# Nanobody mutants against the cell envelope biogenesis protein TolA from Alcaligenaceae

Target sequence: MSIIKLSLSAIALSIPAVTFTAHAQTQAPMTNKEIDAQYKADQKKCDGLKGNDKDVCKKEAKATRDNAKADAKQAKKQAESRHDATKEKRNSAYDVAKEKCDAMSGNAKDACMADAKTRYGK

Starting nanobody, numbered sequentially along the chain: QVQLQESGGGLVMTGGSLRLSCAVSGRTFNIYAVAWFRQAPGKEREFVSGMLWNDGSTYSADSVKDRFTISRDKTKNTVYLQMNSLKPEDTAVYYCAAGQSGIPSLIGRPGFYDYWGQGTQVTVSS

Predicted complex (target, then binder):
Amino acid sequence: MSIIKLSLSAIALSIPAVTFTAHAQTQAPMTNKEIDAQYKADQKKCDGLKGNDKDVCKKEAKATRDNAKADAKQAKKQAESRHDATKEKRNSAYDVAKEKCDAMSGNAKDACMADAKTRYGK
Amino acid sequence: QVQLQESGGGLVMTGGSLRLSCAVSGRTFNIYAVAWFRQAPGKEREFVSGMLWNDGSTYSADSVKDRFTISRDKTKNTVYLQMNSLKPEDTAVYYCAAGQSGIPSLIGRPGFYDYWGQGTQVTVSS
Repeated sequence: MSIIKLSLSAIALSIPAVTFTAHAQTQAPMTNKEIDAQYKADQKKCDGLKGNDKDVCKKEAKATRDNAKADAKQAKKQAESRHDATKEKRNSAYDVAKEKCDAMSGNAKDACMADAKTRYGK
Repeated sequence: QVQLQESGGGLVMTGGSLRLSCAVSGRTFNIYAVAWFRQAPGKEREFVSGMLWNDGSTYSADSVKDRFTISRDKTKNTVYLQMNSLKPEDTAVYYCAAGQSGIPSLIGRPGFYDYWGQGTQVTVSS
């Protein structure tokens, strides 16, 4: 379809235009407490069914719980990876700034080091 | 709070088509199912078609499955019901509903859904 090819190529490559507004508002996944509470509610709703239909419903509820927990785990891993990457970039930038200060002496070196530490949270 | 707003209803002749829209707004992060129900005068509210949000699976009542198609636009948080080959028995108020869990066995049950729109009238004339 014509609209998809233009939107996907431009938006997917252009970070600011990737409809951040739309999916930035879809929020974080459920907490484990919320997931378990929903699971209990779903089990109770399944109790309105009989025989095999009830058994299938309960298995579906379990699958829904398991999928939600996998989503929460994925979100946590993404946050940790982003945090680690930011820290590594900041540490590398600090190392470069510190090396530049090593070409100085006396009060100039001390001021350079203080600025570098402030800039990179050291 | 989740709000649902239906649009697209109206008067149409037998054999015609309509496309209903359901705009879903508010705190939508826990919505995992959206469905259309309908209620004709003097009858119980009945399931028409529904969609599970996570995998896109769709379900339709046997009476409409060859004529009605449910779809969505995730960028607009909007669900559509394309109704083709309309018949007088399709005359009803159509309601959009949204639920917090995606249990396939429960998609046709009104009690499964936590949020409801106000409804849009569809009238199919002979």

All structures and binding effects here are model predictions, and experiments might show otherwise.

## Lysine in place of Tyr32

The binder's Tyr32, in CDR1, rests against target Met30. The mutant's predicted affinity comes out about even with that of the parent, the best design so far, which is kept. The pose shifts and lysine finds no lasting partner, suggesting that the ring contributes little.

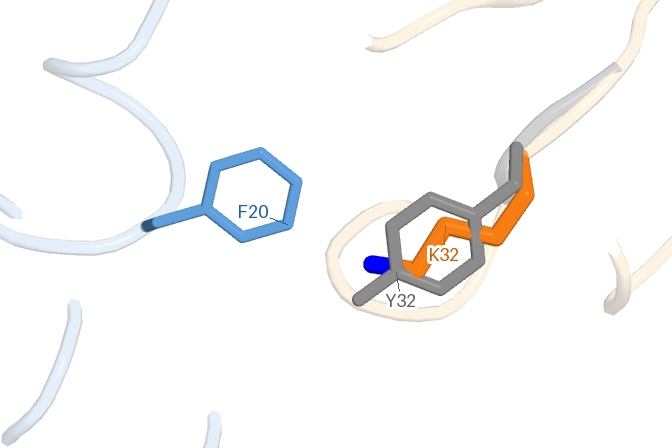
Lysine in place of Tyr32 with target Phe20, the parent overlaid on the new pose (old side chain gray, new orange, target blue). Each close-up shows one of several predicted models, with close polar atoms joined by dashes; the text goes by what most predictions agree on, which may be fewer bonds.

## Glutamate in place of Ile103, glycine in place of Ser105

In the binder's CDR3, Ile103 packs against target Asp42, Glu60, Ala61 and Thr64, while Ser105 touches Cys57 and hydrogen-bonds to Glu60. These mutations compromise predicted affinity, and no reliable pose emerges. Glutamate may be repelled by the two acidic residues, and glycine lacks serine's hydroxyl.

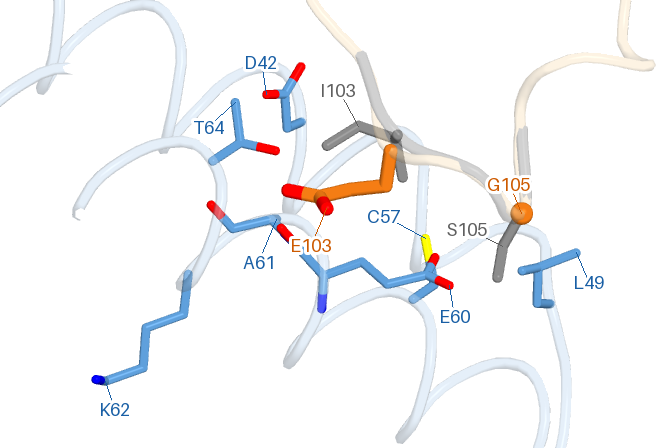
Both mutations on the parent's pose, with target Asp42, Cys57, Glu60 and Thr64.

## Lysine in place of Ser101

Ser101 of CDR3 hydrogen-bonds to target Gln38 and Asp42. With lysine, modelled binding drops and the pose is uncertain. Although lysine could pair with Asp42, it may be too long for the site or repelled by target Lys45.

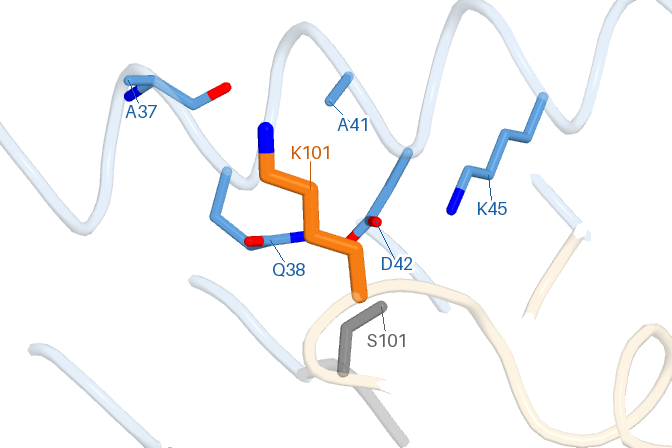
Lysine in place of Ser101 on the parent's pose, with target Gln38, Asp42 and Lys45.

## Serine in place of Gly111

Gly111 of CDR3 only grazes target Lys45. The prediction for serine is no real difference, though the lack of a dependable pose leaves room for doubt. The parent stays.

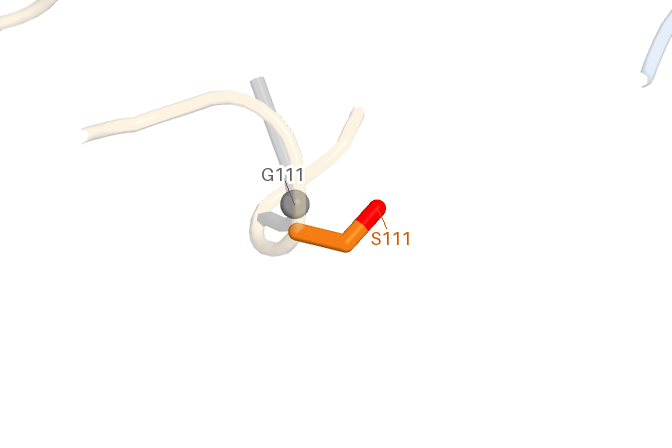
Serine in place of Gly111 on the parent's pose, with no target residue close enough to draw.

## Aspartate in place of Phe29

Phe29 of CDR1 lies against target Gln27. Aspartate is predicted to strengthen binding, and this mutant becomes the parent.

Asp29 still touches Gln27, but the pose shifts. Binder Arg27 gains a salt bridge to target Glu34, while binder Ser101 and the Gly102 backbone hydrogen-bond to target Lys45 and Thr64, respectively. Binder Ser105 and Arg109 lose their packing against target Cys57 and Leu49. The benefit may come from this repositioning.

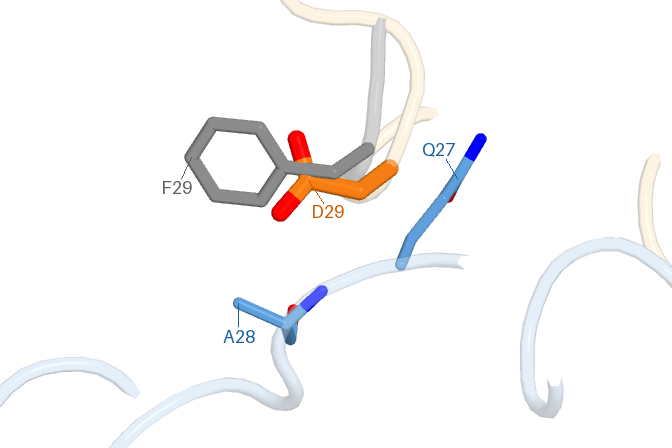
Aspartate in place of Phe29 with target Gln27 and Ala28, the parent overlaid on the new pose.

## Lysine in place of Tyr32, isoleucine in place of Gly99

Neither Tyr32 nor CDR3's Gly99 holds a steady target contact in this parent. The mutant's computed affinity comes out far ahead, and both mutations are carried forward.

In a different pose, Lys32 packs against target Gln38 and Ile99 against target Lys45. Isoleucine may stiffen CDR3 and offer a nonpolar surface to that lysine's hydrocarbon stem. Lys32 alone was neutral earlier, which hints at Ile99, but the parent then differed.

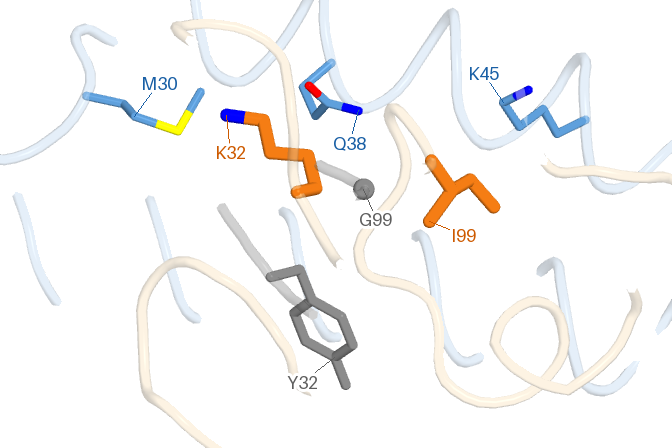
Lys32 and Ile99 with target Met30, Gln38 and Lys45.

## Phenylalanine in place of Asp29, asparagine in place of Gln100

Binder Asp29 now has no stable contact, while the backbone of CDR3's Gln100 hydrogen-bonds to target Gln38. Predicted affinity is severely compromised, and the mutant cannot be placed with confidence. Restoring phenylalanine may undo the earlier gain, or asparagine may alter the loop's shape.

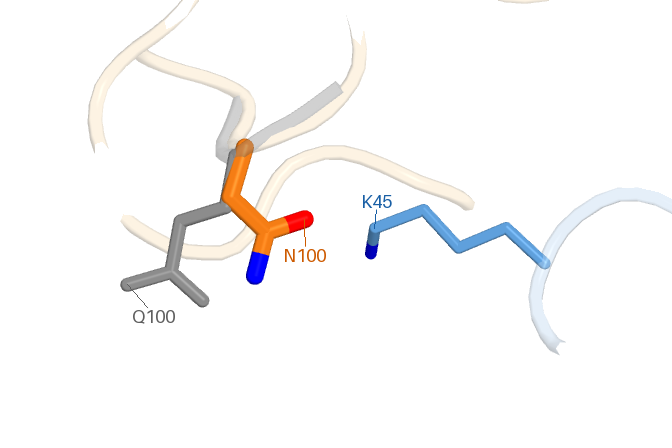
Asparagine in place of Gln100 on the parent's pose, with target Lys45.

## Glycine in place of Pro104

Pro104 of CDR3 sits against target Glu60. With glycine, modelled binding falls sharply and no trustworthy pose remains. Besides supplying a contact, the rigid ring probably holds its neighbors Ile103 and Ser105 against the target helix.

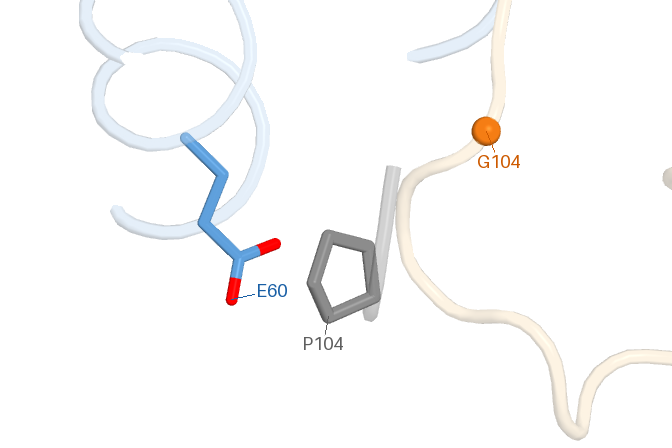
Glycine in place of Pro104 on the parent's pose, with target Glu60.

## Asparagine in place of Ile99, aspartate in place of Leu106

Both binder residues pack against target Lys45, and Leu106 also meets Cys57. The prediction is much worse binding, with the pose unresolved. Polar groups are probably costly to bury here, even beside a lysine, though either mutation could be responsible.

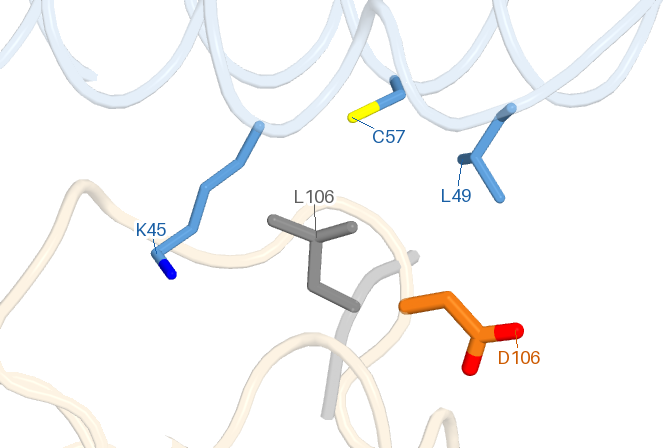
Aspartate in place of Leu106 on the parent's pose, with target Lys45, Leu49 and Cys57.

## Valine in place of Ile103, aspartate in place of Ser105

Binder Ile103 now reaches target Cys57 as well as its earlier partners, and binder Ser105 still bonds to target Glu60. The pair is predicted to weaken binding greatly and yields no reliable pose. Valine may underfill the site, while aspartate would bring negative charge next to Glu60.

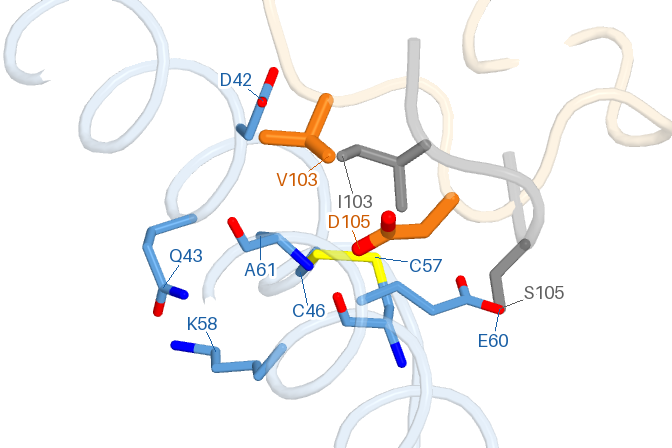
Both mutations on the parent's pose, with target Asp42, Cys57, Glu60 and Ala61.

## Serine in place of Gly102, arginine in place of Gly108

Neither CDR3 glycine touches the target consistently. The mutant's predicted affinity comes out ahead, making it the new parent.

Ser102 brushes target Thr64 and Arg108 finds no steady partner, while packing loosens between binder Ile99 and target Lys45, and between binder Ile103 and target Cys57. These contacts do not explain the gain, though replacing glycines might make the loop less flexible.

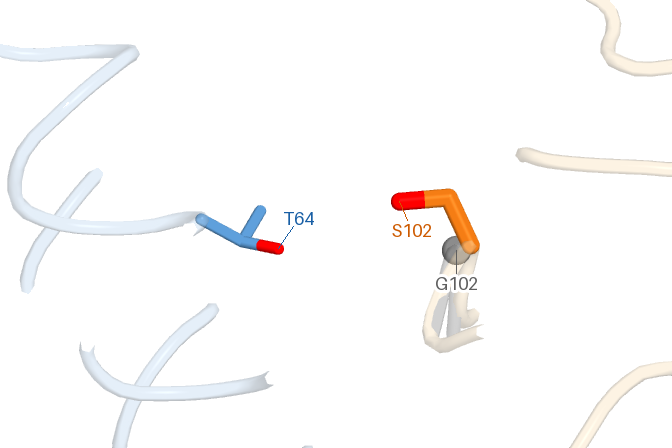
Serine in place of Gly102, with target Thr64.

## Phenylalanine in place of Ser105, tyrosine in place of Phe112

Binder Ser105 bonds to target Glu60. Phe112, also in CDR3, covers target Lys45, Gly48 and Leu49 and makes a backbone hydrogen bond to Lys45. The mutations badly compromise computed affinity and leave the pose uncertain. A ring at 105 forfeits the hydroxyl and probably crowds the helix, while tyrosine's added hydroxyl may also fit poorly.

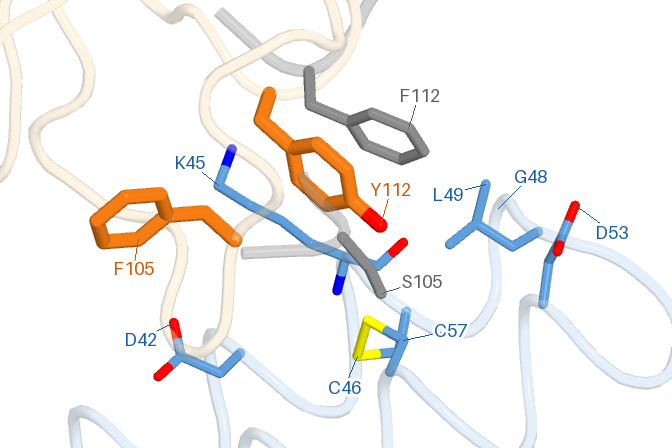
Both mutations on the parent's pose, with target Lys45, Gly48, Leu49 and Cys57.

## Threonine in place of Lys32, asparagine in place of Ile103

Binder Lys32 only skims target Met30 and Gln38, whereas binder Ile103 lies against target Asp42, Glu60, Ala61 and Thr64. Modelled binding drops steeply, with no dependable pose. Losing isoleucine's nonpolar packing seems the likelier cause, although it is not tested alone.

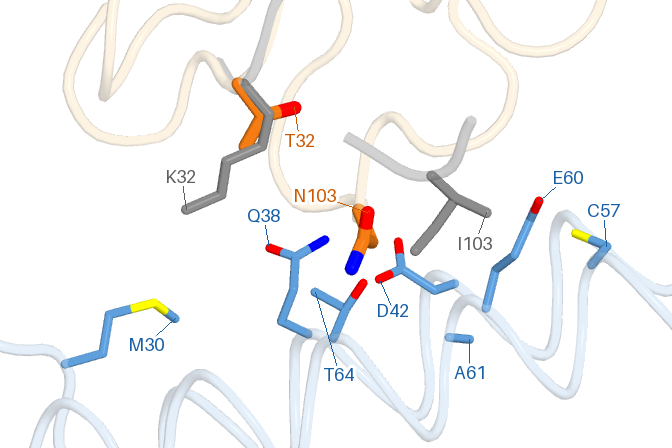
Both mutations on the parent's pose, with target Met30, Gln38, Asp42, Glu60 and Thr64.

## Histidine in place of Lys32, tyrosine in place of Arg109

Binder Lys32 makes only glancing contacts, while CDR3's Arg109 packs against target Leu49 and forms a salt bridge with Asp53. The predicted verdict is worse binding.

In a shifted pose, His32 hydrogen-bonds to target Gln38 and Tyr109 still meets Leu49. However, the salt bridge is gone, as is binder Ser101's packing against target Lys45. These losses may outweigh the new bond.

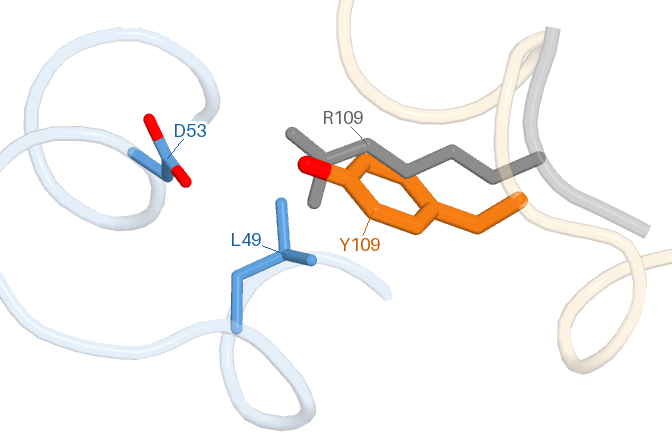
Tyrosine in place of Arg109, with target Leu49 and Asp53.

## Serine in place of Leu52, glycine in place of Ile99

Leu52 of CDR2 has no steady target contact, and binder Ile99 only brushes target Lys45. The pair is predicted to weaken binding greatly.

Neither new residue engages the target. Binder Phe112 loses its bond to target Lys45 and its packing against Gly48, and binder Asp114 loses a salt bridge to Lys45. Ile99, Leu52 or both may therefore support CDR3 from within.

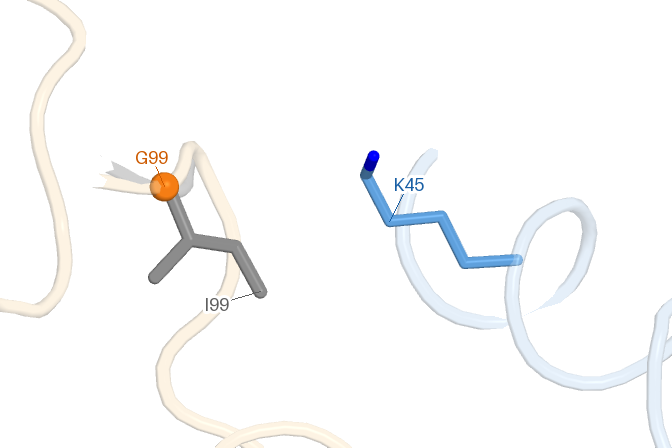
Glycine in place of Ile99, with target Lys45.

## Asparagine in place of Ser102, leucine in place of Phe112

Binder Ser102 grazes target Thr64, and binder Phe112 spans target Lys45, Gly48 and Leu49. The mutant's predicted affinity comes out behind the parent's.

Asn102 touches Thr64 just as lightly. Leu112 keeps the backbone bond and the Leu49 contact but no longer packs against Lys45 or Gly48, and binder Ser101 also loses its packing against Lys45. A flat ring probably covers this patch better.

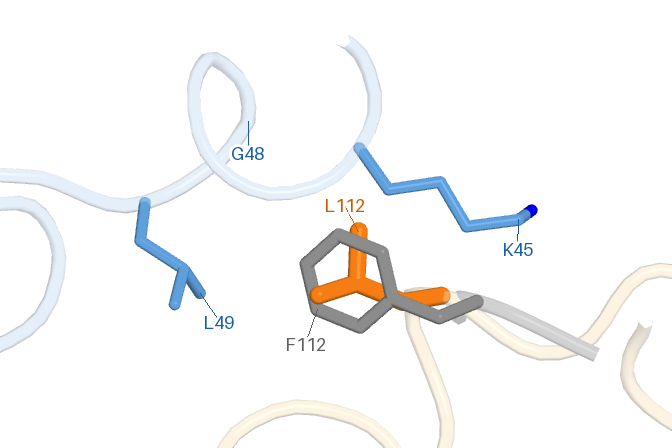
Leucine in place of Phe112, with target Lys45, Gly48 and Leu49.

## Asparagine in place of Ser105, tryptophan in place of Arg109

Binder Ser105 hydrogen-bonds to target Glu60, and binder Arg109 pairs with target Asp53. Computed affinity is greatly reduced, and no credible pose is found. Asparagine may be too large for serine's site, and tryptophan cannot form the salt bridge.

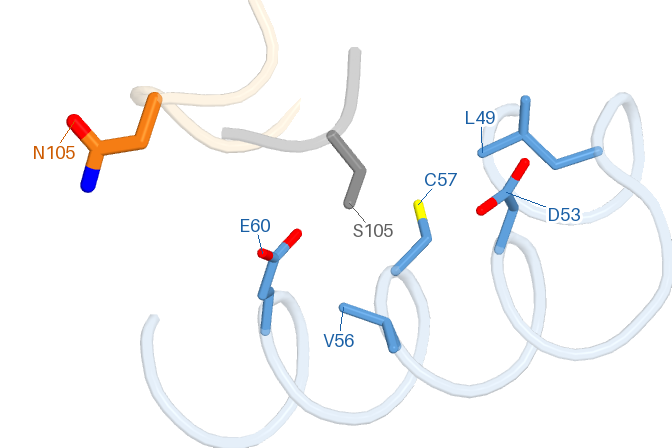
Asparagine in place of Ser105 on the parent's pose, with target Asp53, Cys57 and Glu60.

## The best design and what the target wants

The best design carries Asp29, Lys32, Ile99, Ser102 and Arg108. It is predicted to bind far better than the starting nanobody, with moderate confidence in its interface.

Final sequence: QVQLQESGGGLVMTGGSLRLSCAVSGRTDNIKAVAWFRQAPGKEREFVSGMLWNDGSTYSADSVKDRFTISRDKTKNTVYLQMNSLKPEDTAVYYCAAIQSSIPSLIRRPGFYDYWGQGTQVTVSS

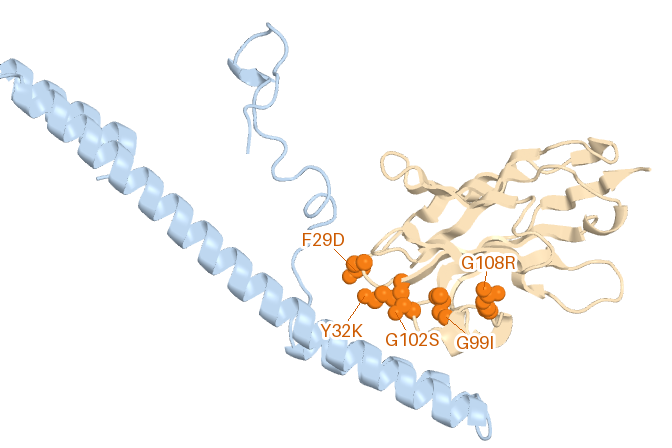
The final complex, with the target pale blue, the binder pale orange and mutated side chains as orange spheres.

The predictions favor a well-supported CDR3 lying across a mostly helical target surface. The retained mutations make little direct contact and may act through loop shape and pose. Many mutations come in pairs, so individual preferences remain inferences.

Nonpolar binder residues provide the packing: Ile103 between target Asp42, Glu60, Ala61 and Thr64, Pro104 against Glu60, Leu106 against Lys45 and Cys57, and aromatic Phe112 over Lys45, Gly48 and Leu49. Small serines at binder positions 101 and 105 hydrogen-bond to target Asp42 and Glu60, and the Gln100 backbone to target Gln38. Binder Arg109 and Asp114 complement the charges of target Asp53 and Lys45.

The predictions argue against glycine at binder position 99 or 104, larger side chains at 101 or 105, polar or acidic groups at 103 or 106, and losing the positive charge at 109.